# Nanobody design against archaeal ribonuclease P protein component 2

The target was ribonuclease P protein component 2 from Archaea: MILPSSRHKKRYIYFEVISDEKVFKDEVKKGIYDTALRFLGEDGFSKAGIQIVNDNIIRVDSQYKDTMIAVLSLVRRIGEKQIVINTLKTSGSIKKLAKNEVLKKDGKRFSQ

The starting nanobody binder, numbered sequentially like the target, was: EVQLVESGGGLVQAGGSLRLSCVASGIIVRRSVLAWYRQPPGNERDWVATINREQTQSADSVKGRFTVSRDNAKNTLYLQMNSLEPEDTATYYCWDLRRRIWGQGTLVTVSS

Folding the sequences together gives this model.
């Protein structure tokens, strides 16, 4: 038996939400899950293994990384509020994404 | 069965234009969520654009230069690429979200 767990690698997607209006993190989370369910159906949604692991990082089964990026591109409204979700980076390691997030926030200061 | 066949790639000088085609069979392009991805040599596949019945979305790196469209009568998806840059060099793939099916790709090479 090949080790099935070693074949179900995870990918992490770092994203940002752009809106002219205040949008709460729980609203964004619901909008992402609702959109994913709509486009993937119940079976695809279950297989994608979607988990929002903090405000700006989504974990998925690695085979659904591209699927999830496409889904995020289709999240354009939460209630009456217009939003854009930009995918900034993906990685197999959440630690690498967390490091990139810190470097991005402080990059201008360090680059001087 | 479902097939996506990309064409229109080639060698083009920087600043030039190309139009890629993706001929679909086994799905109805007008009713599908379709996307363009690209894979630069030696790199991971990157999202370029998504289209569904109601909207199109494009990556920031190609906004204003690339346009996604479709011809429902020919069941074909297009990617019009203008103002091409050497960093646009990649194999471009058509992709169907629901079935998670890729075409075989078409190579675009942009020379400086």
């Amino acid at each position: 038996m090949i080790l099935p767990s070693s074949r179900h690698k995870k990918r992490y997607i770092y994203f940002e939400v752009i809106s002219d209006e205040k949008v709460f993190k729980d609203e964004v989370k619901k909008g992402i899950y609702d959109t994913a369910l709509r486009f993937l159906g119940e079976d695809g949604f279950s297989k994608a293994g979607i988990q929002i692991v903090n405000d700006n990082i989504i974990r998925v089964d690695s085979q659904y990384k591209d699927t999830m990026i496409a889904v995020l591109s289709l999240v354009r409204r939460i209630g009456e509020k217009q939003i854009v979700i930009n995918t900034l980076k993906t990685s197999g390691s959440i630690k690498k994404l967390a490091k990139n997030e810190v470097l991005k926030k402080d990059g201008k200061r360090f680059s001087q | 069965e479902v097939q996506l066949v990309e064409s229109g790639g080639g060698l083009v000088q920087a600043g030039g234009s190309l139009r890629l085609s993706c001929v679909a069979s086994g799905i109805i392009v007008r009713r599908s969520v379709l996307a363009w991805y690209r894979q630069p040599p030696g790199n991971e596949r990157d999202w370029v654009a998504t289209i569904n019945r109601e909207q199109t979305q494009s990556a920031d790196s190609v906004k204003g230069r690339f346009t996604v469209s479709r011809d429902n009568a020919k069941n074909t998806l297009y990617l019009q690429m203008n103002s091409l840059e050497p960093e646009d060099t990649a194999t471009y793939y058509c992709w169907d979200l629901r079935r998670r099916i890729w075409g075989q790709g078409t190579l675009v090479t942009v020379s400086s």

All structures and outcomes were computed, not measured by experiment.

## Round 1: N52Y and Q55L

In the binder's CDR2, N52 grazed target F39 and L74, while Q55 lay against target L74 and R76. According to the structural model, N52Y with Q55L increased binding, and this variant became the incumbent.

Y52 rested on target F39 and binder V33 gained target L74, although L55 only brushed target R76 and binder Q57 lost it. Better cover of the hydrophobic F39 and L74 may explain the gain, but neither substitution was tested alone.

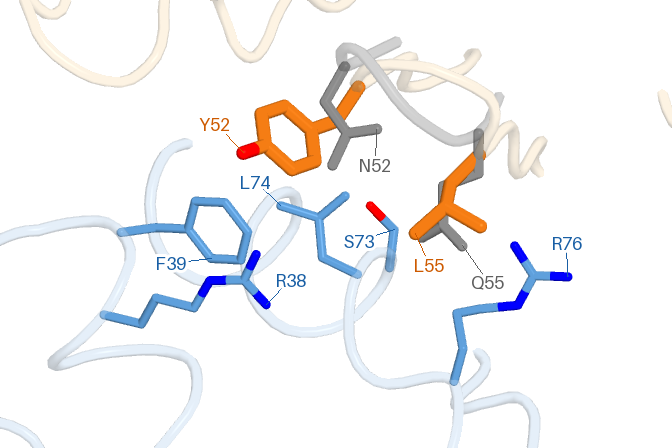
Q55L and N52Y near target F39, L74 and R76, with old side chains gray, new ones orange and target residues blue. The close-ups each come from a single predicted structure, whose polar contacts are dashed; a bond that most other predictions lack is treated as absent in the text.

## Round 2: T50Q

T50, in CDR2, hydrogen-bonded to target S73 and touched target L74, both helical residues. In the prediction, the T50Q variant seemed to bind far less strongly than the incumbent.

No reliable pose emerged. Threonine offers a hydroxyl and a methyl close to the backbone, an arrangement that the longer glutamine probably could not reproduce.

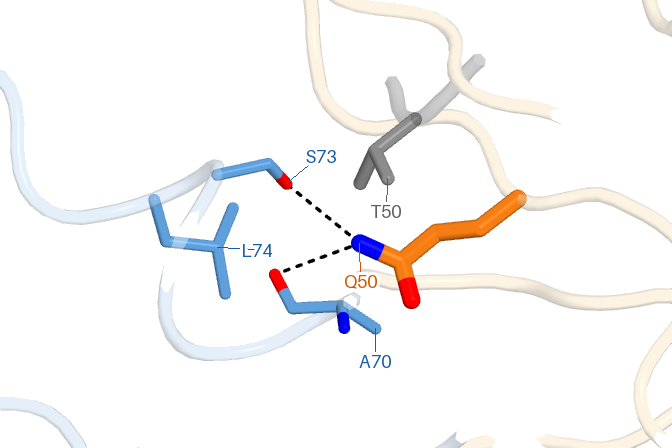
T50Q beside target A70, S73 and L74.

## Round 3: Q57R

Q57, also in CDR2, leaned on target S73. The predicted effect of Q57R on binding was positive, and the substitution was carried forward.

R57 kept that contact, and binder L55 now settled against target L74. Arginine formed no salt bridge, so any benefit may have been indirect, through its neighbor's packing.

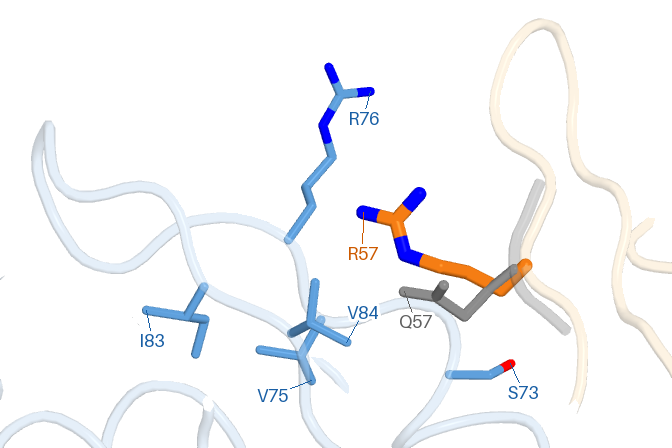
Q57R near target S73, R76 and V84.

## Round 4: W95Y and L97F

In CDR3, W95 covered target D66, T67 and A70, while L97 met target F39, L40 and A70, all in helices. W95Y with L97F probably left the modelled binder holding the target far less tightly.

Y95 hydrogen-bonded to target T67 but lost A70. F97 added target T67 and V71, including a backbone hydrogen bond to T67. These additions did not explain the result, though they may have been poor compensation for tryptophan's broad ring.

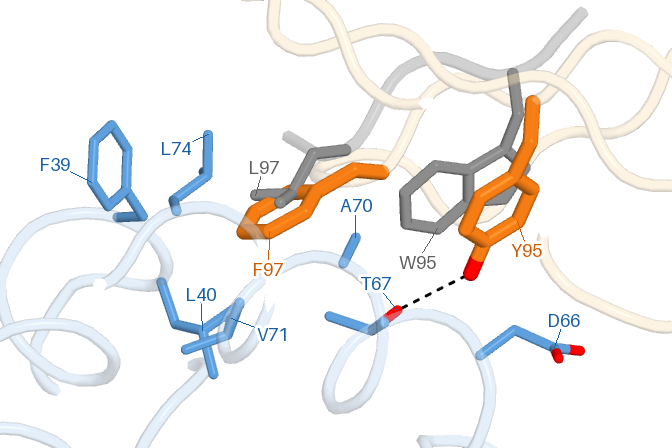
L97F and W95Y among target F39, L40, D66, T67 and A70.

## Round 5: W95I and R100Y

Binder W95 lay across target D66, T67 and A70, and R100, also in CDR3, touched target loop residue Y64. With W95I and R100Y in place, the incumbent was predicted to remain much the better binder.

The variant could not be placed with confidence. Losing the large ring, the flexible charged arginine, or both could have been responsible.

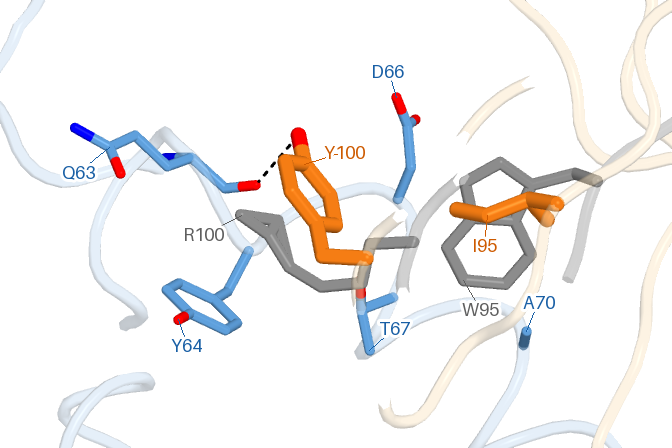
R100Y and W95I near target Q63, Y64, D66 and T67.

## Round 6: V33Y and L55F

V33, in CDR1, contacted target F39 and L74, and binder L55 contacted target L74 and R76. According to the structural model, V33Y with L55F sharply decreased binding.

F55 kept leucine's partners, but Y33 lost target L74. Binder Y52 left target F39 and binder L97 left target L40, although binder R57 gained hydrogen bonds to target N86 and the I85 backbone. The added bulk may have displaced neighboring side chains.

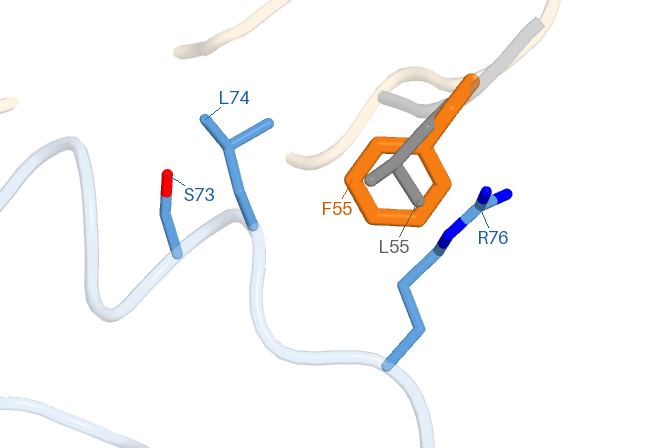
L55F beside target S73, L74 and R76.

## Round 7: T50N

Binder T50 combined a hydrogen bond to target S73 with packing against target L74. The T50N variant appeared, by computation, to bind much less strongly than the incumbent.

N50 preserved the hydrogen bond but lost L74. Binder L55 also lost target L74, and binder L97 lost target L40, while binder R57 gained the same hydrogen bonds as in round 6. A polar partner for S73 was apparently insufficient without threonine's compact fit.

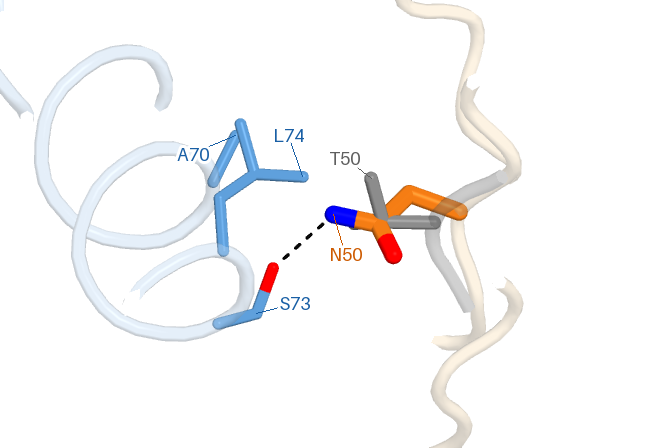
T50N beside target A70, S73 and L74.

## Round 8: T50L and L97T

Binder T50 engaged target S73 and L74, and binder L97 sat against target F39, L40 and A70. The computed effect of T50L with L97T on binding was strongly negative.

The model found no dependable pose. Leucine's side chain cannot hydrogen-bond to S73, and threonine offers less nonpolar surface at position 97, so either could have contributed.

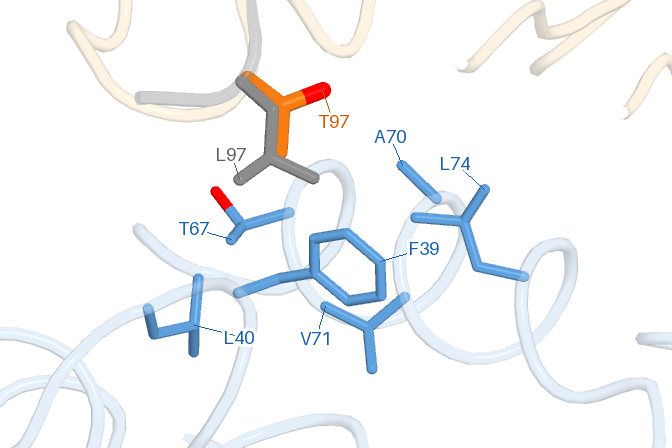
L97T, laid onto the earlier design's pose, near target F39, L40 and A70.

## Round 9: Y52F and L97F

Binder Y52 and L97 shared target F39, with L97 also reaching target L40 and A70. Y52F with L97F most likely left the binder far less tightly bound, by prediction.

The pose was too uncertain to interpret. L97F had also featured in round 4, suggesting that a rigid ring fitted poorly there, but a role for the hydroxyl of Y52 could not be excluded.

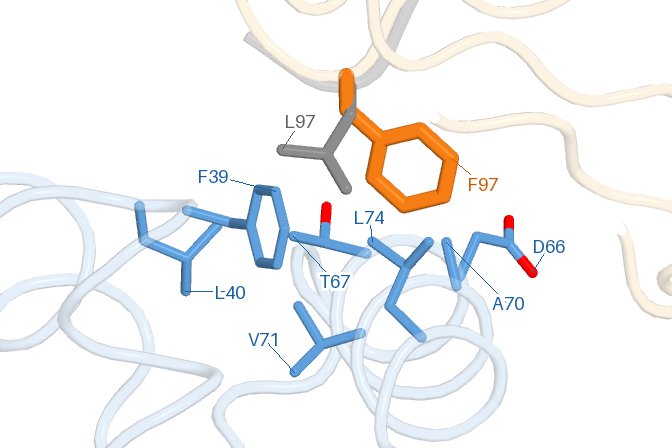
L97F, laid onto the earlier design's pose, near target F39, L40 and V71.

## Round 10: V33L and L97E

Binder V33 touched target F39 and L74, while binder L97 covered target F39, L40 and A70. Once V33L and L97E were made, the incumbent was expected to bind better by a wide margin.

L33 retained valine's partners, whereas E97 merely skimmed target F39, L40 and T67. Burying a carboxylate against a nonpolar patch is costly, making L97E the likelier culprit.

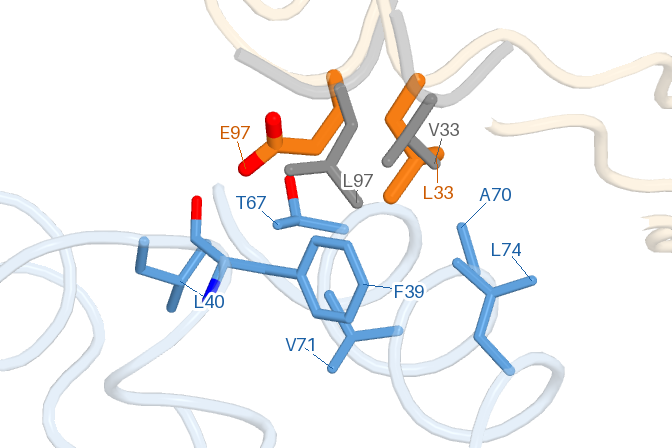
L97E and V33L near target F39, L40 and L74.

## Round 11: V33L and W95L

Binder V33 rested on target F39 and L74, and binder W95 on target D66, T67 and A70. According to the structural model, V33L with W95L decreased binding.

L33 again kept its partners, but L95 made no stable contact, and binder L97 lost target F39 and L40. Binder W47 gained target A70, and binder R98 hydrogen-bonded to the target's F39 backbone. Leucine was probably too small to replace tryptophan.

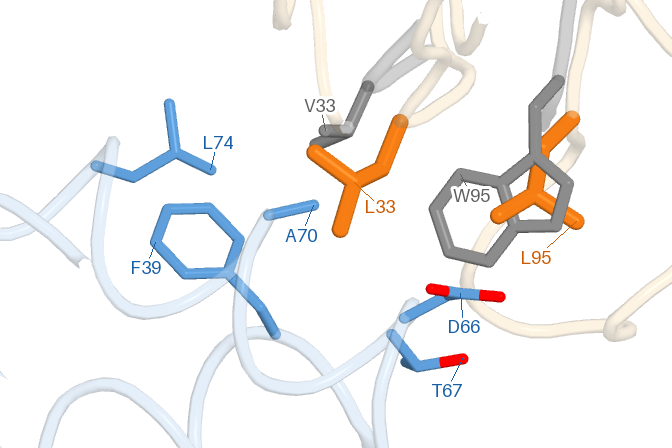
V33L and W95L near target F39, D66, A70 and L74.

## Round 12: R57M and W95Y

Binder R57 touched target S73, and binder W95 spanned target D66, T67 and A70. The R57M and W95Y variant seemed, in the model, to bind less strongly than the incumbent.

M57 reached target R76 and V84 as well as S73. Y95 again gained a hydrogen bond to target T67 and lost A70, while binder L97 traded target L40 for T67 and V71. As in round 4, extra contacts may not have made up for the missing tryptophan.

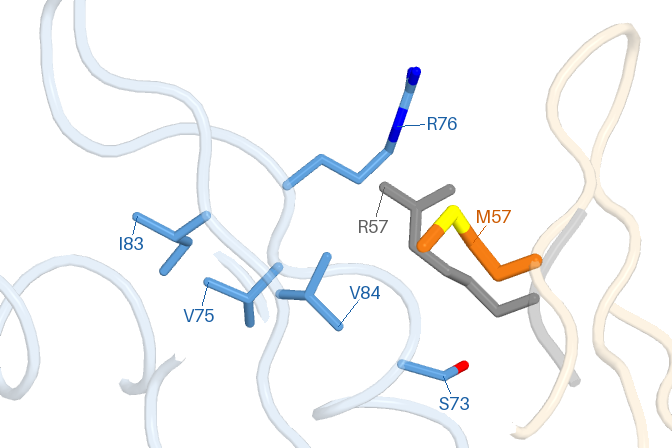
R57M near target S73, R76 and V84.

## Round 13: L55M

Binder L55 lay against target L74 and the loop residue R76. The predicted effect of L55M on binding was roughly neutral, and the incumbent stayed.

M55 kept both partners, plausibly because methionine resembles leucine in size and hydrophobicity.

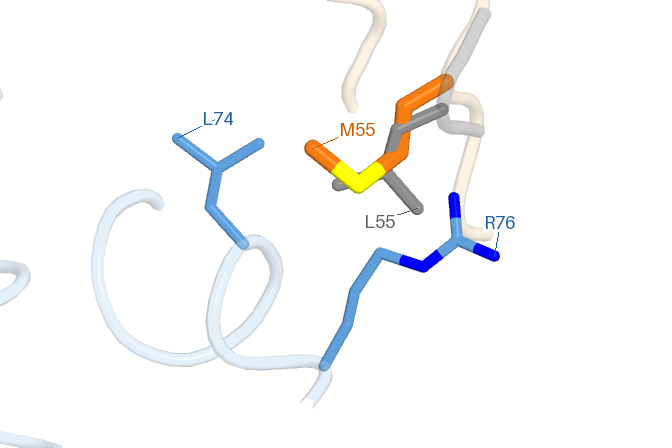
L55M beside target L74 and R76.

## Round 14: I28S and R98K

Neither I28 in CDR1 nor R98 in CDR3 made lasting contact with the target. I28S with R98K probably left the modelled binder holding the target more tightly, and both substitutions entered the incumbent.

Neither new residue made lasting contact either, although binder R100 gained target T67. The contacts offered little explanation, but a subtle change in loop shape was possible.

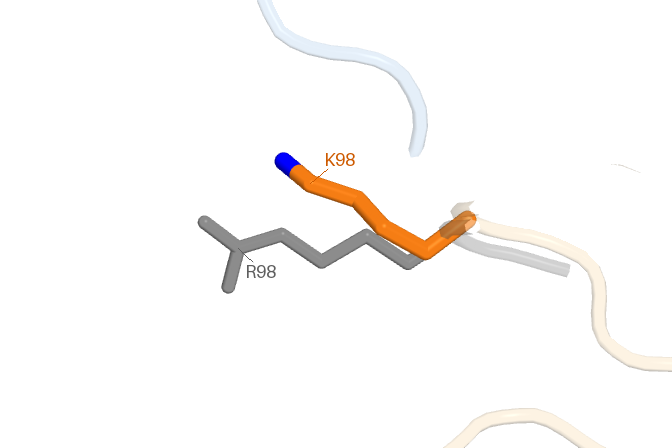
R98K, with no target residue close enough to be drawn.

## Round 15: R53P and L55G

In CDR2, R53 sat near the like-charged target R38, and L55 touched target L74. Against R53P with L55G, the incumbent was predicted to be by far the better binder.

Neither new residue held a contact, although binder Y52 gained target L74. Any relief of charge repulsion was perhaps outweighed by losing leucine's packing, or by proline and glycine altering the loop's backbone.

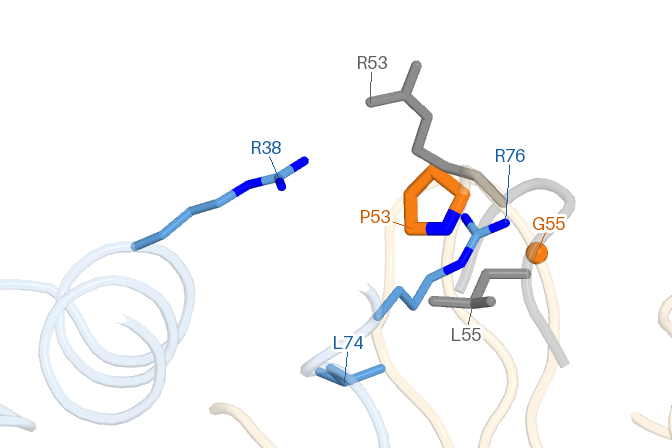
L55G and R53P near target R38, L74 and R76.

## Round 16: V33P and L55I

Binder V33 and L55 both touched target L74, and V33 also met target F39. According to the structural model, V33P with L55I decreased binding.

P33 kept only target F39, and I55 shifted to target R76. Binder L97 exchanged target L40 for A70 and V71, binder W95 lost target A70, and a hydrogen bond from binder D60 to target N86 disappeared, while one formed from binder R100 to target T67. Uncovering L74 may have unsettled the wider interface.

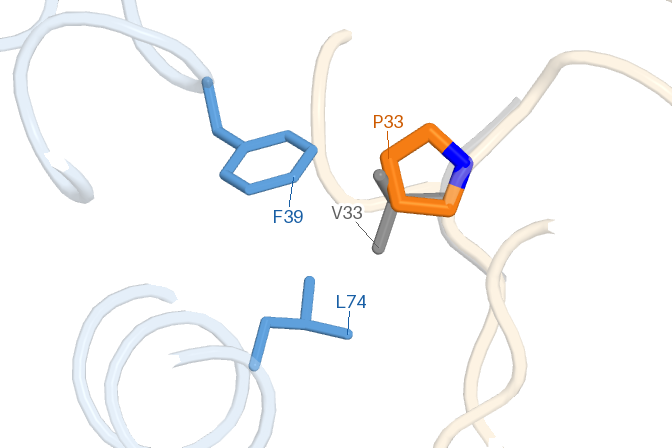
V33P beside target F39 and L74.

## Round 17: V33M and R100Y

Binder V33 contacted target F39 and L74, while binder R100 hydrogen-bonded to the target's Q63 backbone and lay along Y64 and T67. The V33M and R100Y variant appeared in the prediction to bind far less strongly than the incumbent.

No trustworthy pose resulted, as with R100Y in round 5. Arginine's reach may have mattered, although methionine could also have crowded position 33.

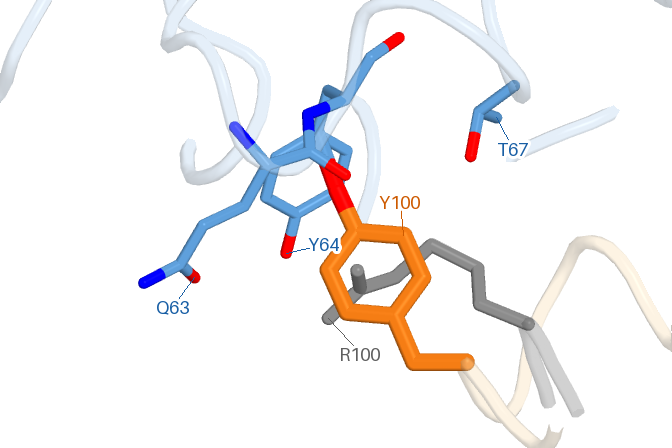
R100Y near target Q63, Y64 and T67.

## What the predictions favored

The best design was that of round 14, carrying I28S, N52Y, Q55L, Q57R and R98K. Its modelled interface was confident, and it was predicted to bind far better than the starting nanobody.

Its sequence was: EVQLVESGGGLVQAGGSLRLSCVASGISVRRSVLAWYRQPPGNERDWVATIYRELTRSADSVKGRFTVSRDNAKNTLYLQMNSLEPEDTATYYCWDLKRRIWGQGTLVTVSS

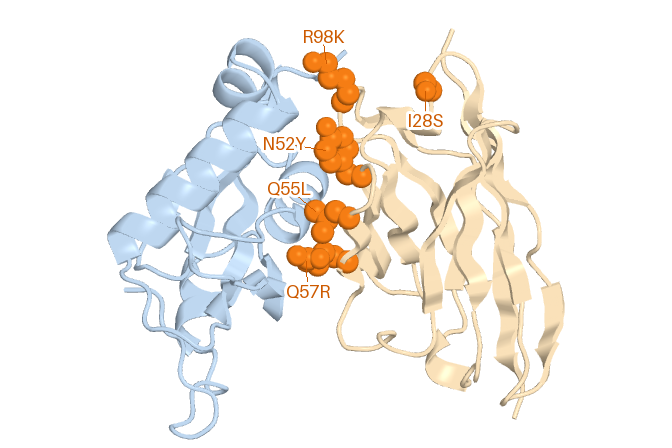
The final complex, with the target pale blue, the binder pale orange and side chains that differ from the start as orange spheres.

The predictions favored closely fitting hydrophobic cover for target F39, L40 and L74: on the binder, compact V33, aromatic Y52, aliphatic L97, and leucine or methionine at 55. Target S73 was best served by binder T50, which supplied a hydrogen bond while touching L74, with arginine preferred over glutamine at 57.

Around target Q63 to A70, the predictions favored the binder's broad W95 and long, hydrogen-bonding R100. Framework contacts were never varied: binder Y37 and W102 met target D66, W47 met target I69 and S73, D60 hydrogen-bonded to target N86, and E44 formed a salt bridge with target R11.

The predictions argued most directly against longer amide side chains at binder position 50. They also disfavored replacing V33, W95, L97 or R100, and placing proline and glycine in CDR2, although these changes were only tested in pairs. Above all, they discouraged trading snug nonpolar packing for extra hydrogen bonds.